The target was a bacterial DUF1902 domain-containing protein: MKPLEFYVTAVWDAEAGVWVSESDIIGLHVEAASLDEFEAAAAELGPQLILENHITKRDLSQRSLSELIPWIKFHTPQRGGATAA

The starting binder was a 119-residue nanobody, numbered here sequentially along its chain: EVQLQESGGGLVQAGGSLRLSCAASGRTSSIYIMGWFRQAPGKEREFVAEILLSLGVTYYADSVKGRFTISRDNAKNTVYLQMNSLKPEDTAVYYCAAKAIGSNRGAYWGQGTQVTVSS

This is the structural model for those sequences.
């Protein structure tokens, strides 16, 4: 019915020196020192949380995993040199 | 920057079995779903099976339920498709596909492996 599309945004926290998640996936909280580690954590936790917090048992019986866990769009906000130091 | 390589296809008699493998390489830690699609000559590519890598949750097309099993070996970045009780209508090129975080390019696809089921 509605678009099944989720976002995970990596936001640089300069005080903590880590990438921090902003997401429409309920319960997803990631902090990581690198974008590679961030992506791995999001790939590990995001789909689990989508199934737990966004998907009903009826959805599972009627729709494929690819429809229920669509593209998890990964965004790094463009900030002047945020990833280039 | 994920590469997928299928293997295990071949010729088999109806009622027989085959096991397909799909090995992922590259940025594999960002992959969260892997699966299999197939395309018979003159037909559109159709979904066969998929698995959520972190939890092992699976989903199958109705046409293969009870006959095909998808499984994973996360340590090897590999998924398998065990195909039992094969029928001539299972004849197709089988493609491995993956969804990964960090790419806006859509699914990654392998080159395909031919499965031919003779009567």
């Amino acid at each position: 019915m509605k678009p099944l599309e989720f976002y995970v945004t990596a936001v640089w926290d300069a005080e903590a020196g880590v990438w921090v998640s902003e997401s429409d996936i309920i319960g997803l909280h990631v902090e990581a020192a690198s974008l590679d580690e961030f992506e791995a954590a999001a790939a590990e936790l995001g789909p689990q949380l989508i199934l737990e917090n966004h998907i009903t048992k009826r959805d599972l019986s009627q729709r494929s995993l690819s429809e229920l866990i669509p593209w998890i769009k990964f965004h790094t906000p463009q900030r002047g040199g945020a990833t280039a130091a | 920057e994920v590469q997928l390589q299928e293997s295990g296809g071949g010729l088999v008699q109806a009622g027989g079995s085959l096991r397909l493998s799909c090995a992922a390489s590259g940025r594999t830690s960002s992959i969260y779903i892997m699966g299999w699609f197939r395309q018979a000559p003159g037909k559109e590519r159709e979904f066969v099976a998929e698995i959520l890598l972190s939890l092992g949750v699976t989903y199958y097309a109705d046409s293969v339920k009870g006959r095909f099993t998808i499984s994973r070996d996360n340590a090897k970045n590999t998924v398998y498709l065990q195909m039992n009780s094969l029928k001539p209508e299972d004849t197709a090129v089988y493609y491995c596909a993956a969804k990964a975080i960090g790419s806006n390019r859509g699914a990654y696809w392998g080159q395909g492996t031919q499965v031919t089921v003779s009567s």

The site on the target comprised a helical face from Glu39 to Leu51, a stretch of helix and loop from Leu60 to Trp71, and a strand from Ile72 to Phe74. The binder's CDR1 reached from the helical face to the loop, CDR2 lay along Glu44 to Gln48 and Arg63 to Ile69, and CDR3 met the loop, the strand and the adjoining helix. All structures were computed, and each change in binding reflects a prediction model's rating of the interface, not a measurement. Each variant was compared with the template, the best design up to that point. Substitutions always refer to the binder.

The first variant combined Leu55Arg, Tyr59Ser and Gly102Tyr. Leu55 had rested against target Gln48 and Tyr59 against Arg63 and Ser64, while Gly102 grazed Glu39 and Phe74. Predicted affinity decreased. The binder could not be placed reliably, so loss of the aromatic contact at position 59 was only one possible cause.

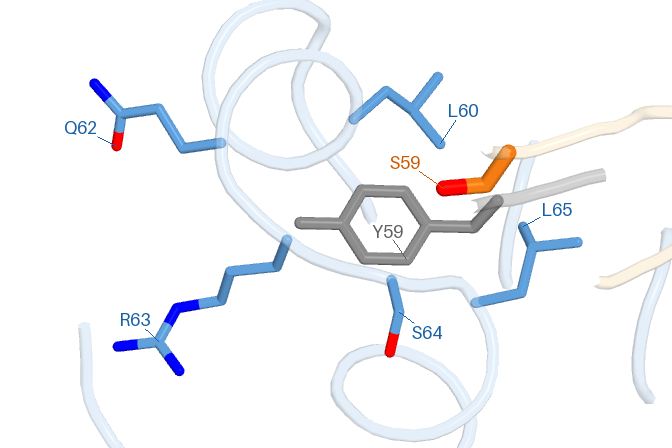
Tyr59Ser near target Arg63 and Ser64, with the old side chain gray, the new one orange and target residues blue. Dashes in these pictures mark polar contacts in a single prediction; the text counts only contacts that most of the models share.

Leu55Arg was next paired with Ser30Leu and Ile31Leu in CDR1, where Ser30 had contacted target Glu39 and Ile31 had lightly touched Ala43. This variant scored below the template. Its binding mode was uncertain, although the shared Arg55 suggested that a charge might suit the Gln48 surface poorly.

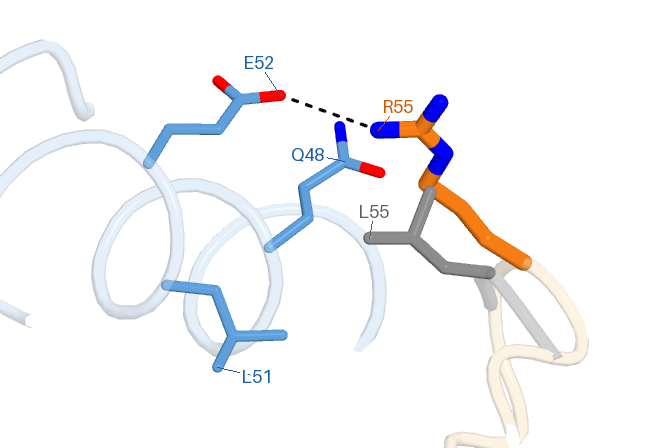
Leu55Arg beside target Gln48, Leu51 and Glu52.

Ser54Arg, Leu55Ile and Val57Ala altered CDR2 residues that had met target Glu44, Gln48 and, marginally, Leu65, respectively. The calculation disfavored the combination. No dependable complex emerged, and thus no evidence that Arg54 paired with the acidic Glu44.

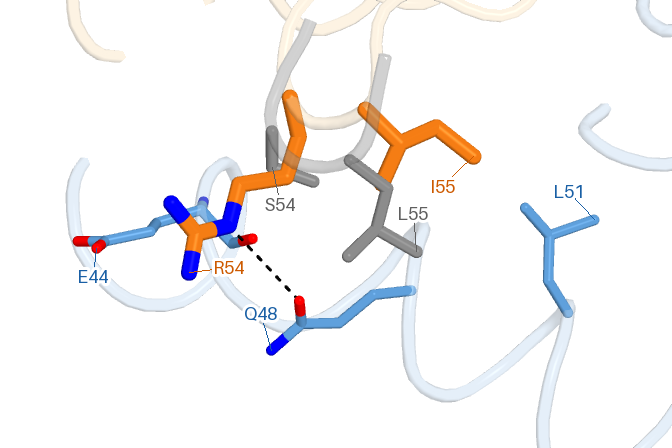
Ser54Arg and Leu55Ile near target Glu44, Gln48 and Leu51.

Tyr32His was tested with Leu55Met and Gly106Leu. Tyr32 had lain against target Pro47, Ile69 and Ile72 and hydrogen-bonded to the backbone of Pro70 and Ile72; Leu55 touched Gln48, and Gly106 skirted Trp71. The change was computed to be strongly unfavorable, and the pose was unresolved. Histidine, shorter and more polar, probably could not reproduce both roles of tyrosine.

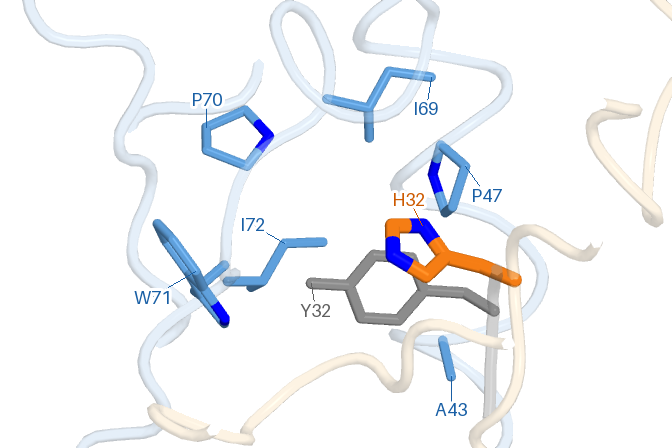
Tyr32His among target Pro47, Ile69, Pro70 and Ile72.

Glu50Val and Thr58Phe followed. Glu50 had contacted target Ser64 to Ser66, hydrogen-bonding to the backbone of Leu65 and Ser66 and to the Ser66 side chain, whereas Thr58 had no stable contact. The pair was predicted to be deleterious. No trustworthy pose was obtained, but a valine side chain cannot form those bonds.

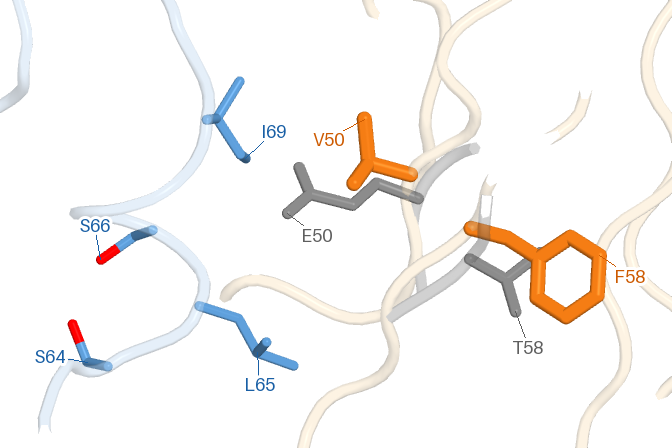
Glu50Val and Thr58Phe with target Ser64, Leu65 and Ser66.

Glu50Asp shortened the same acidic side chain and was accompanied by Gly102Ser, at a position that had only brushed target Glu39 and Phe74. Predicted affinity increased, and this variant became the template. Asp50 retained the hydrogen bonds to Leu65 and Ser66. Ser102 bonded to target Trp71 and formed backbone-to-backbone hydrogen bonds with Ile72 and Phe74, suggesting that CDR3 now paired with the edge of the strand.

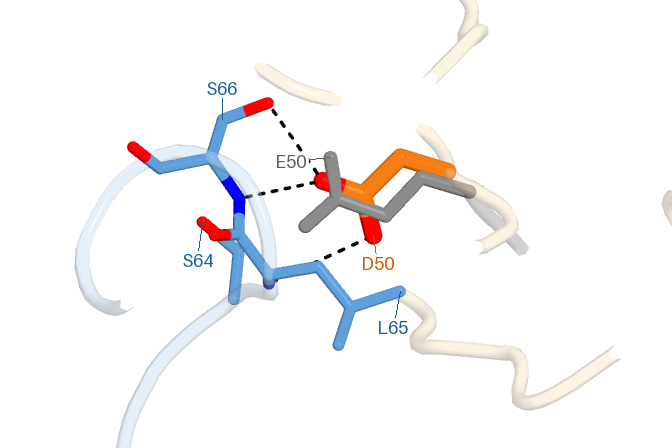
Glu50Asp beside target Ser64, Leu65 and Ser66.

Ser54Pro and Val57Leu changed one residue lying against target Glu44 and another just reaching Leu65. The variant scored above the template and replaced it. Pro54 stayed against Glu44, Leu57 made fuller contact with Leu65, and binder Ile33 gained contact with Ser66. The longer leucine plausibly buried more nonpolar surface, though its contribution was not isolated.

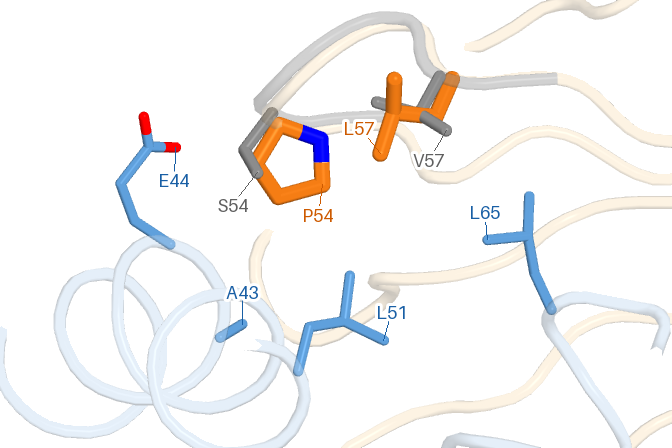
Ser54Pro and Val57Leu near target Glu44 and Leu65.

In CDR3, Ser103Arg and Asn104Gly replaced residues at the fringe of target Trp71, with Ser103 also near Lys73 and Phe74. These were computed to be unfavorable. Arg103 only skimmed Phe74, Thr76 and Pro77, Gly104 made no lasting contact, and binder Ser102 lost its bonds to Trp71. The neighbors of Ser102 may therefore help to position it.

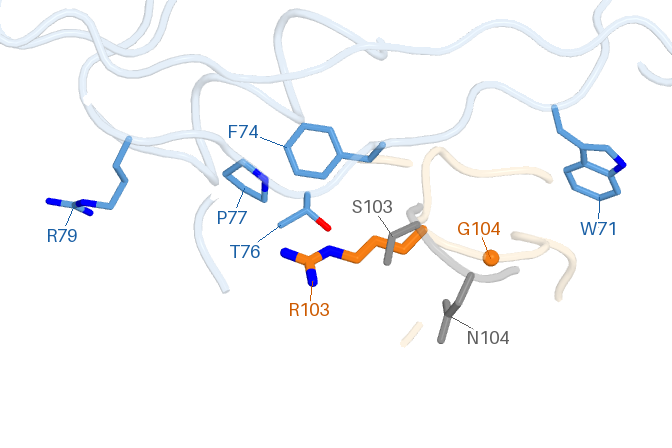
Ser103Arg and Asn104Gly near target Trp71, Phe74, Thr76 and Pro77.

Tyr32Phe removed the hydroxyl that pointed toward the target backbone at Pro70 and Ile72, and Gly106Ala added a methyl group near Trp71. Predicted affinity fell sharply. Phe32 preserved the nonpolar contacts with Pro47, Ile69 and Ile72 but not the hydrogen bonds, and binder Ser102 again lost its bonds to Trp71. The ring alone appeared insufficient, although Ala106 may have contributed.

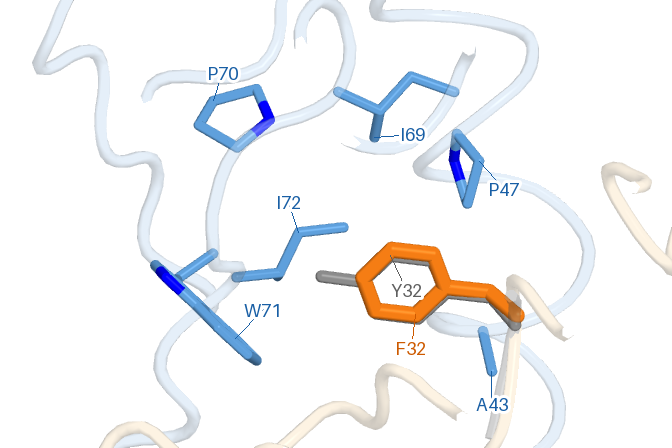
Tyr32Phe among target Pro47, Ile69, Pro70 and Ile72.

The next variant carried Arg27Met, Ser102Thr and Gly106Asn. In the template, Arg27 formed salt bridges with target Asp36 and Glu39, Ser102 bonded to Trp71, Ile72 and Phe74, and Gly106 lay at the edge of Trp71. It scored far below the template. Met27 touched Asp36 without charge pairing, and Thr102 merely grazed Phe74, perhaps because its branched side chain hindered close approach. New contacts from Asn106 to Trp71 and the Ile72 backbone evidently did not compensate.

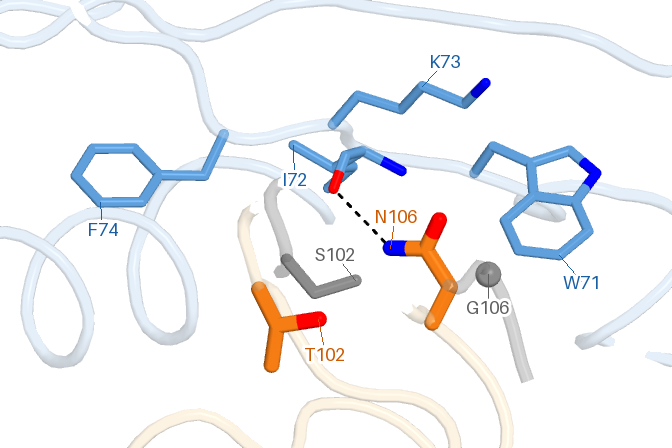
Ser102Thr and Gly106Asn along target Trp71 to Phe74.

Tyr32Trp enlarged the ring set among target Pro47, Ile69 and Ile72, while Gly106Asp introduced a charge near Trp71. The calculation strongly disfavored this pair and left its placement uncertain. Tryptophan lacks the tyrosine hydroxyl and may have been too bulky, but Asp106 could also have been responsible.

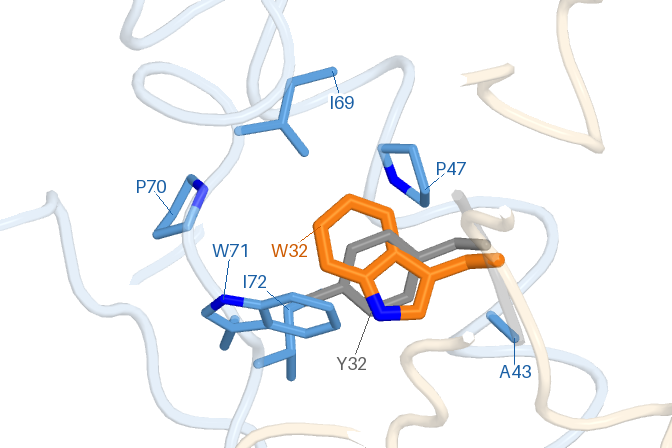
Tyr32Trp with target Pro47, Ile69, Pro70 and Ile72.

Asp50Ser and Ile101Val shortened the acid bonded to target Leu65 and Ser66 and the side chain seated against Ala42, Ala43, Ile72 and Phe74. Together they were predicted to be highly deleterious. The binder shifted: Ser50 had no persistent contact, Val101 touched Glu39 but no longer Ile72, and binder Ile33 and Leu57 left Leu65. Both smaller residues probably lacked the necessary reach.

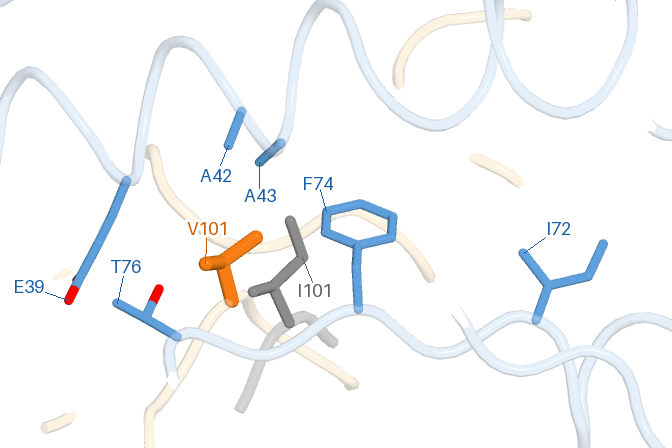
Ile101Val near target Ala42, Ala43, Ile72 and Phe74.

Ser30Leu, Tyr32Asp and Gly106Pro were then combined. Ser30 had lightly touched target Glu39 and Ala43, Tyr32 had occupied the site between Pro47 and Ile72, and Gly106 had bordered Trp71. A large decrease in predicted affinity followed, with no reliable binding mode. Aspartate would place a charge among nonpolar residues, and proline might distort CDR3.

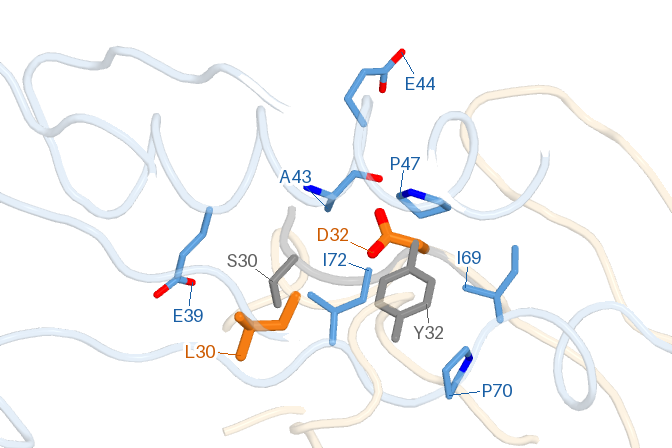
Tyr32Asp and Ser30Leu, overlaid on the template's pose, near target Glu39, Pro47, Ile69 and Ile72.

Arg27Lys exchanged the basic residue that bridged target Asp36 and Glu39, and came with Gly106Ala beside Trp71. The result was computed to be unfavorable. Lys27 paired only with Glu39, possibly because its amine spans less than a guanidinium group. Despite a new salt bridge from binder Arg105 to target Glu5, Asp50 lost its bond to the Ser66 side chain and Ser102 its backbone bond to Trp71. The latter loss had also accompanied Ala106 earlier.

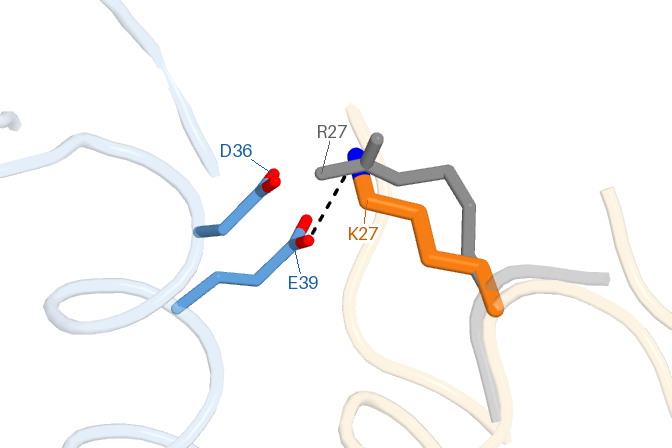
Arg27Lys facing target Asp36 and Glu39.

Ser30Leu, at the margin of target Glu39 and Ala43, was retested with Ser102Glu, which replaced the serine bonded to Trp71 and the strand. This variant scored well below the template, a large loss. Leu30 gained contact with Glu39, but Glu102 formed none of the serine's hydrogen bonds and scarcely reached Ile72. A long, charged side chain seemed incompatible with close strand pairing.

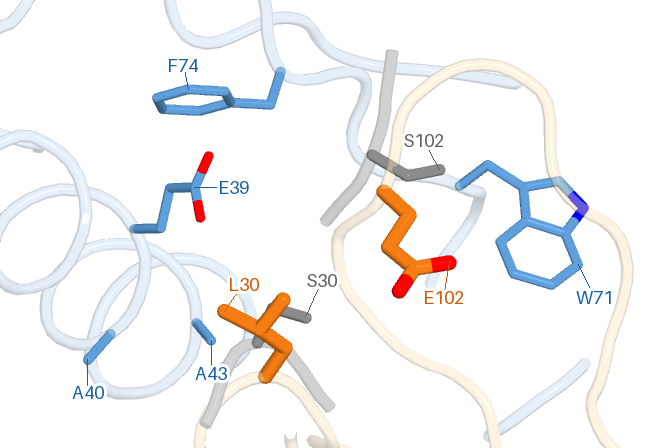
Ser102Glu and Ser30Leu near target Glu39, Ala43, Trp71 and Phe74.

Another variant comprised Ile33Leu, Met34Val and the reversion Pro54Ser. Ile33 had contacted target Leu65, Ser66 and Ile69, Met34 had no regular target contact, and Pro54 had rested on Glu44. The calculation favored this set, which became the template. Leu33 kept the contacts with Leu65 and Ser66, although both it and binder Leu52 lost Ile69, and Val34 remained outside the interface. Ser54 now hydrogen-bonded to the Glu44 backbone, a possible source of the gain. Because serine had not made this bond originally, its surroundings probably mattered.

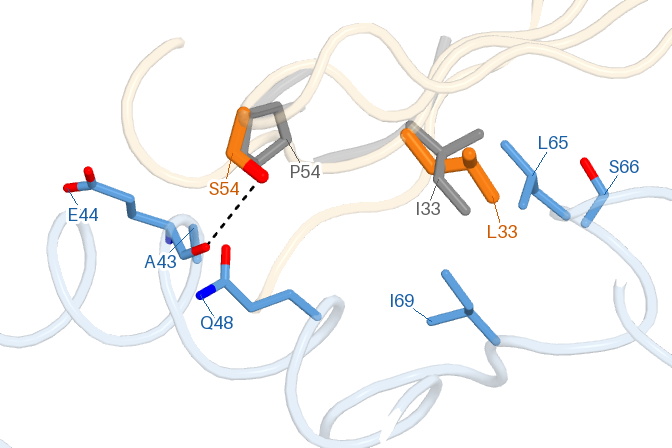
Ile33Leu and Pro54Ser with target Glu44, Leu65, Ser66 and Ile69.

Ser54Arg and Ser102Ala replaced the serines bonded to target Glu44 and to Trp71 and Phe74, respectively. Predicted affinity dropped steeply. Arg54 touched Glu44 with neither a hydrogen bond nor a salt bridge. Ala102 kept the backbone bonds to Trp71 and Phe74 but lacked the side-chain bond to Trp71. Small size thus appeared to permit strand pairing, while one or both hydroxyls supplied something more.

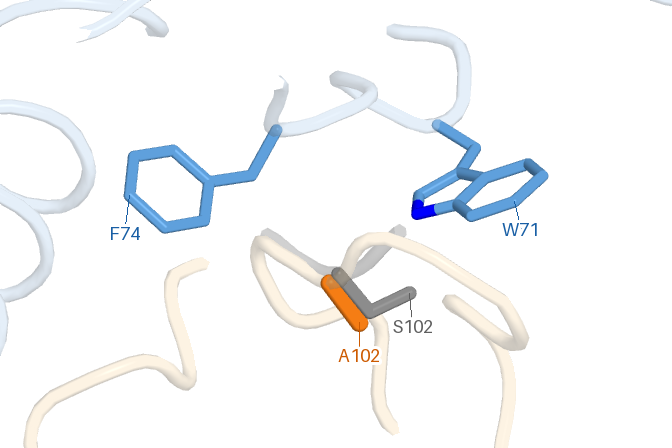
Ser102Ala beside target Trp71 and Phe74.

Thr58Trp, Lys99Arg and Ser103Arg were introduced together. Thr58 had grazed target Leu65, Lys99 had bonded to the backbone of Ser66 and Ile69, and Ser103 had loosely bordered Trp71, Lys73 and Phe74. The combination was predicted to be strongly deleterious. Trp58 remained peripheral, Arg99 kept the lysine's bonds, and Arg103 formed salt bridges with Asp36 and Glu39. However, binder Tyr32 lost its bond to Pro70 and Ser102 its backbone bonds to Trp71 and Phe74, losses that may have outweighed the new charge pairs.

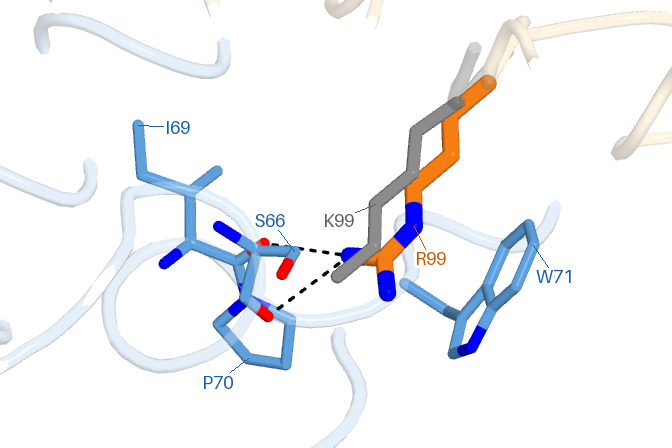
Lys99Arg near target Ser66, Ile69, Pro70 and Trp71.

Asp50Glu restored the longer acid at the position bonded to target Leu65 and Ser66, alongside Ser103Arg at the edge of the strand. The variant scored below the template. Glu50 maintained the hydrogen bonds, and Arg103 again paired with Asp36 and Glu39, but binder Phe47 lost contact with Ser64 and Tyr59 with Gln62. The longer acid may have displaced this side of the binder, although every variant containing Arg103 was also disfavored.

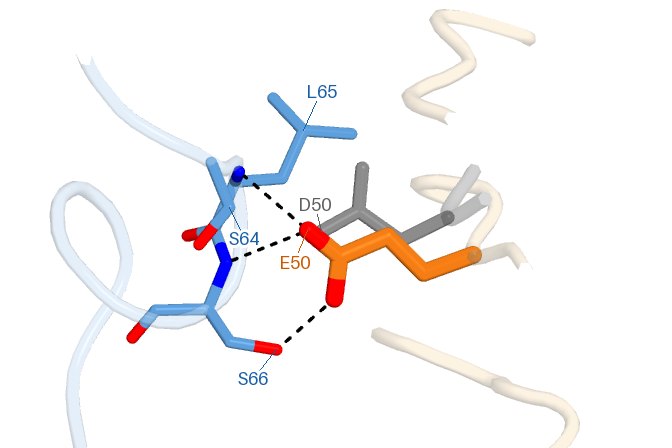
Asp50Glu alongside target Ser64, Leu65 and Ser66.

The best design overall was the template obtained with Ile33Leu, Met34Val and Pro54Ser. It differed from the starting binder by Ile33Leu, Met34Val, Glu50Asp, Val57Leu and Gly102Ser and scored far above it, with a predicted interface of moderate confidence.

Its sequence was: EVQLQESGGGLVQAGGSLRLSCAASGRTSSIYLVGWFRQAPGKEREFVADILLSLGLTYYADSVKGRFTISRDNAKNTVYLQMNSLKPEDTAVYYCAAKAISSNRGAYWGQGTQVTVSS

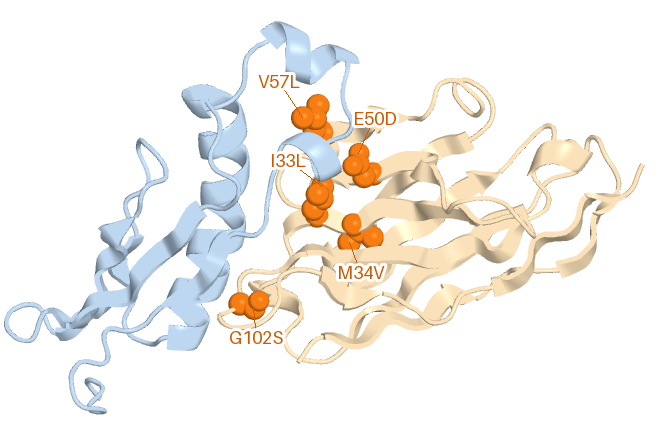
The whole final complex, with the target pale blue, the binder pale orange and side chains that differ from the start as orange spheres.

Because substitutions were always made in groups, preferences at single positions remained inferences. The predictions favored a binder that hydrogen-bonded to the target's exposed backbone while covering the nonpolar surface beside it. Tyrosine at binder position 32 did both, between target Pro47, Ile69, Pro70 and Ile72. An acid at 50, preferably aspartate, engaged Leu65 and Ser66, with Lys99 bonding to the same loop. Serine at 102 paired with the strand and bonded to Trp71, while isoleucine at 101 covered Ala42, Ala43, Ile72 and Phe74. Around these, the favored design had leucines at 33 and 57 against target Leu65, leucines at 52 and 55 against Pro47 and Gln48, Tyr59 along Gln62 to Ser64, Arg27 paired with Glu39, and serine at 54 beside Glu44, where proline was also tolerated.

The calculations disfavored variants that replaced Tyr32 or Gly106, although Tyr32 was never changed without Gly106. They also weighed against removing the acid at 50, placing larger or branched residues at 102, and introducing arginine at 54, 55 or 103. Added salt bridges did not raise predicted affinity in any variant that gave up existing backbone hydrogen bonds.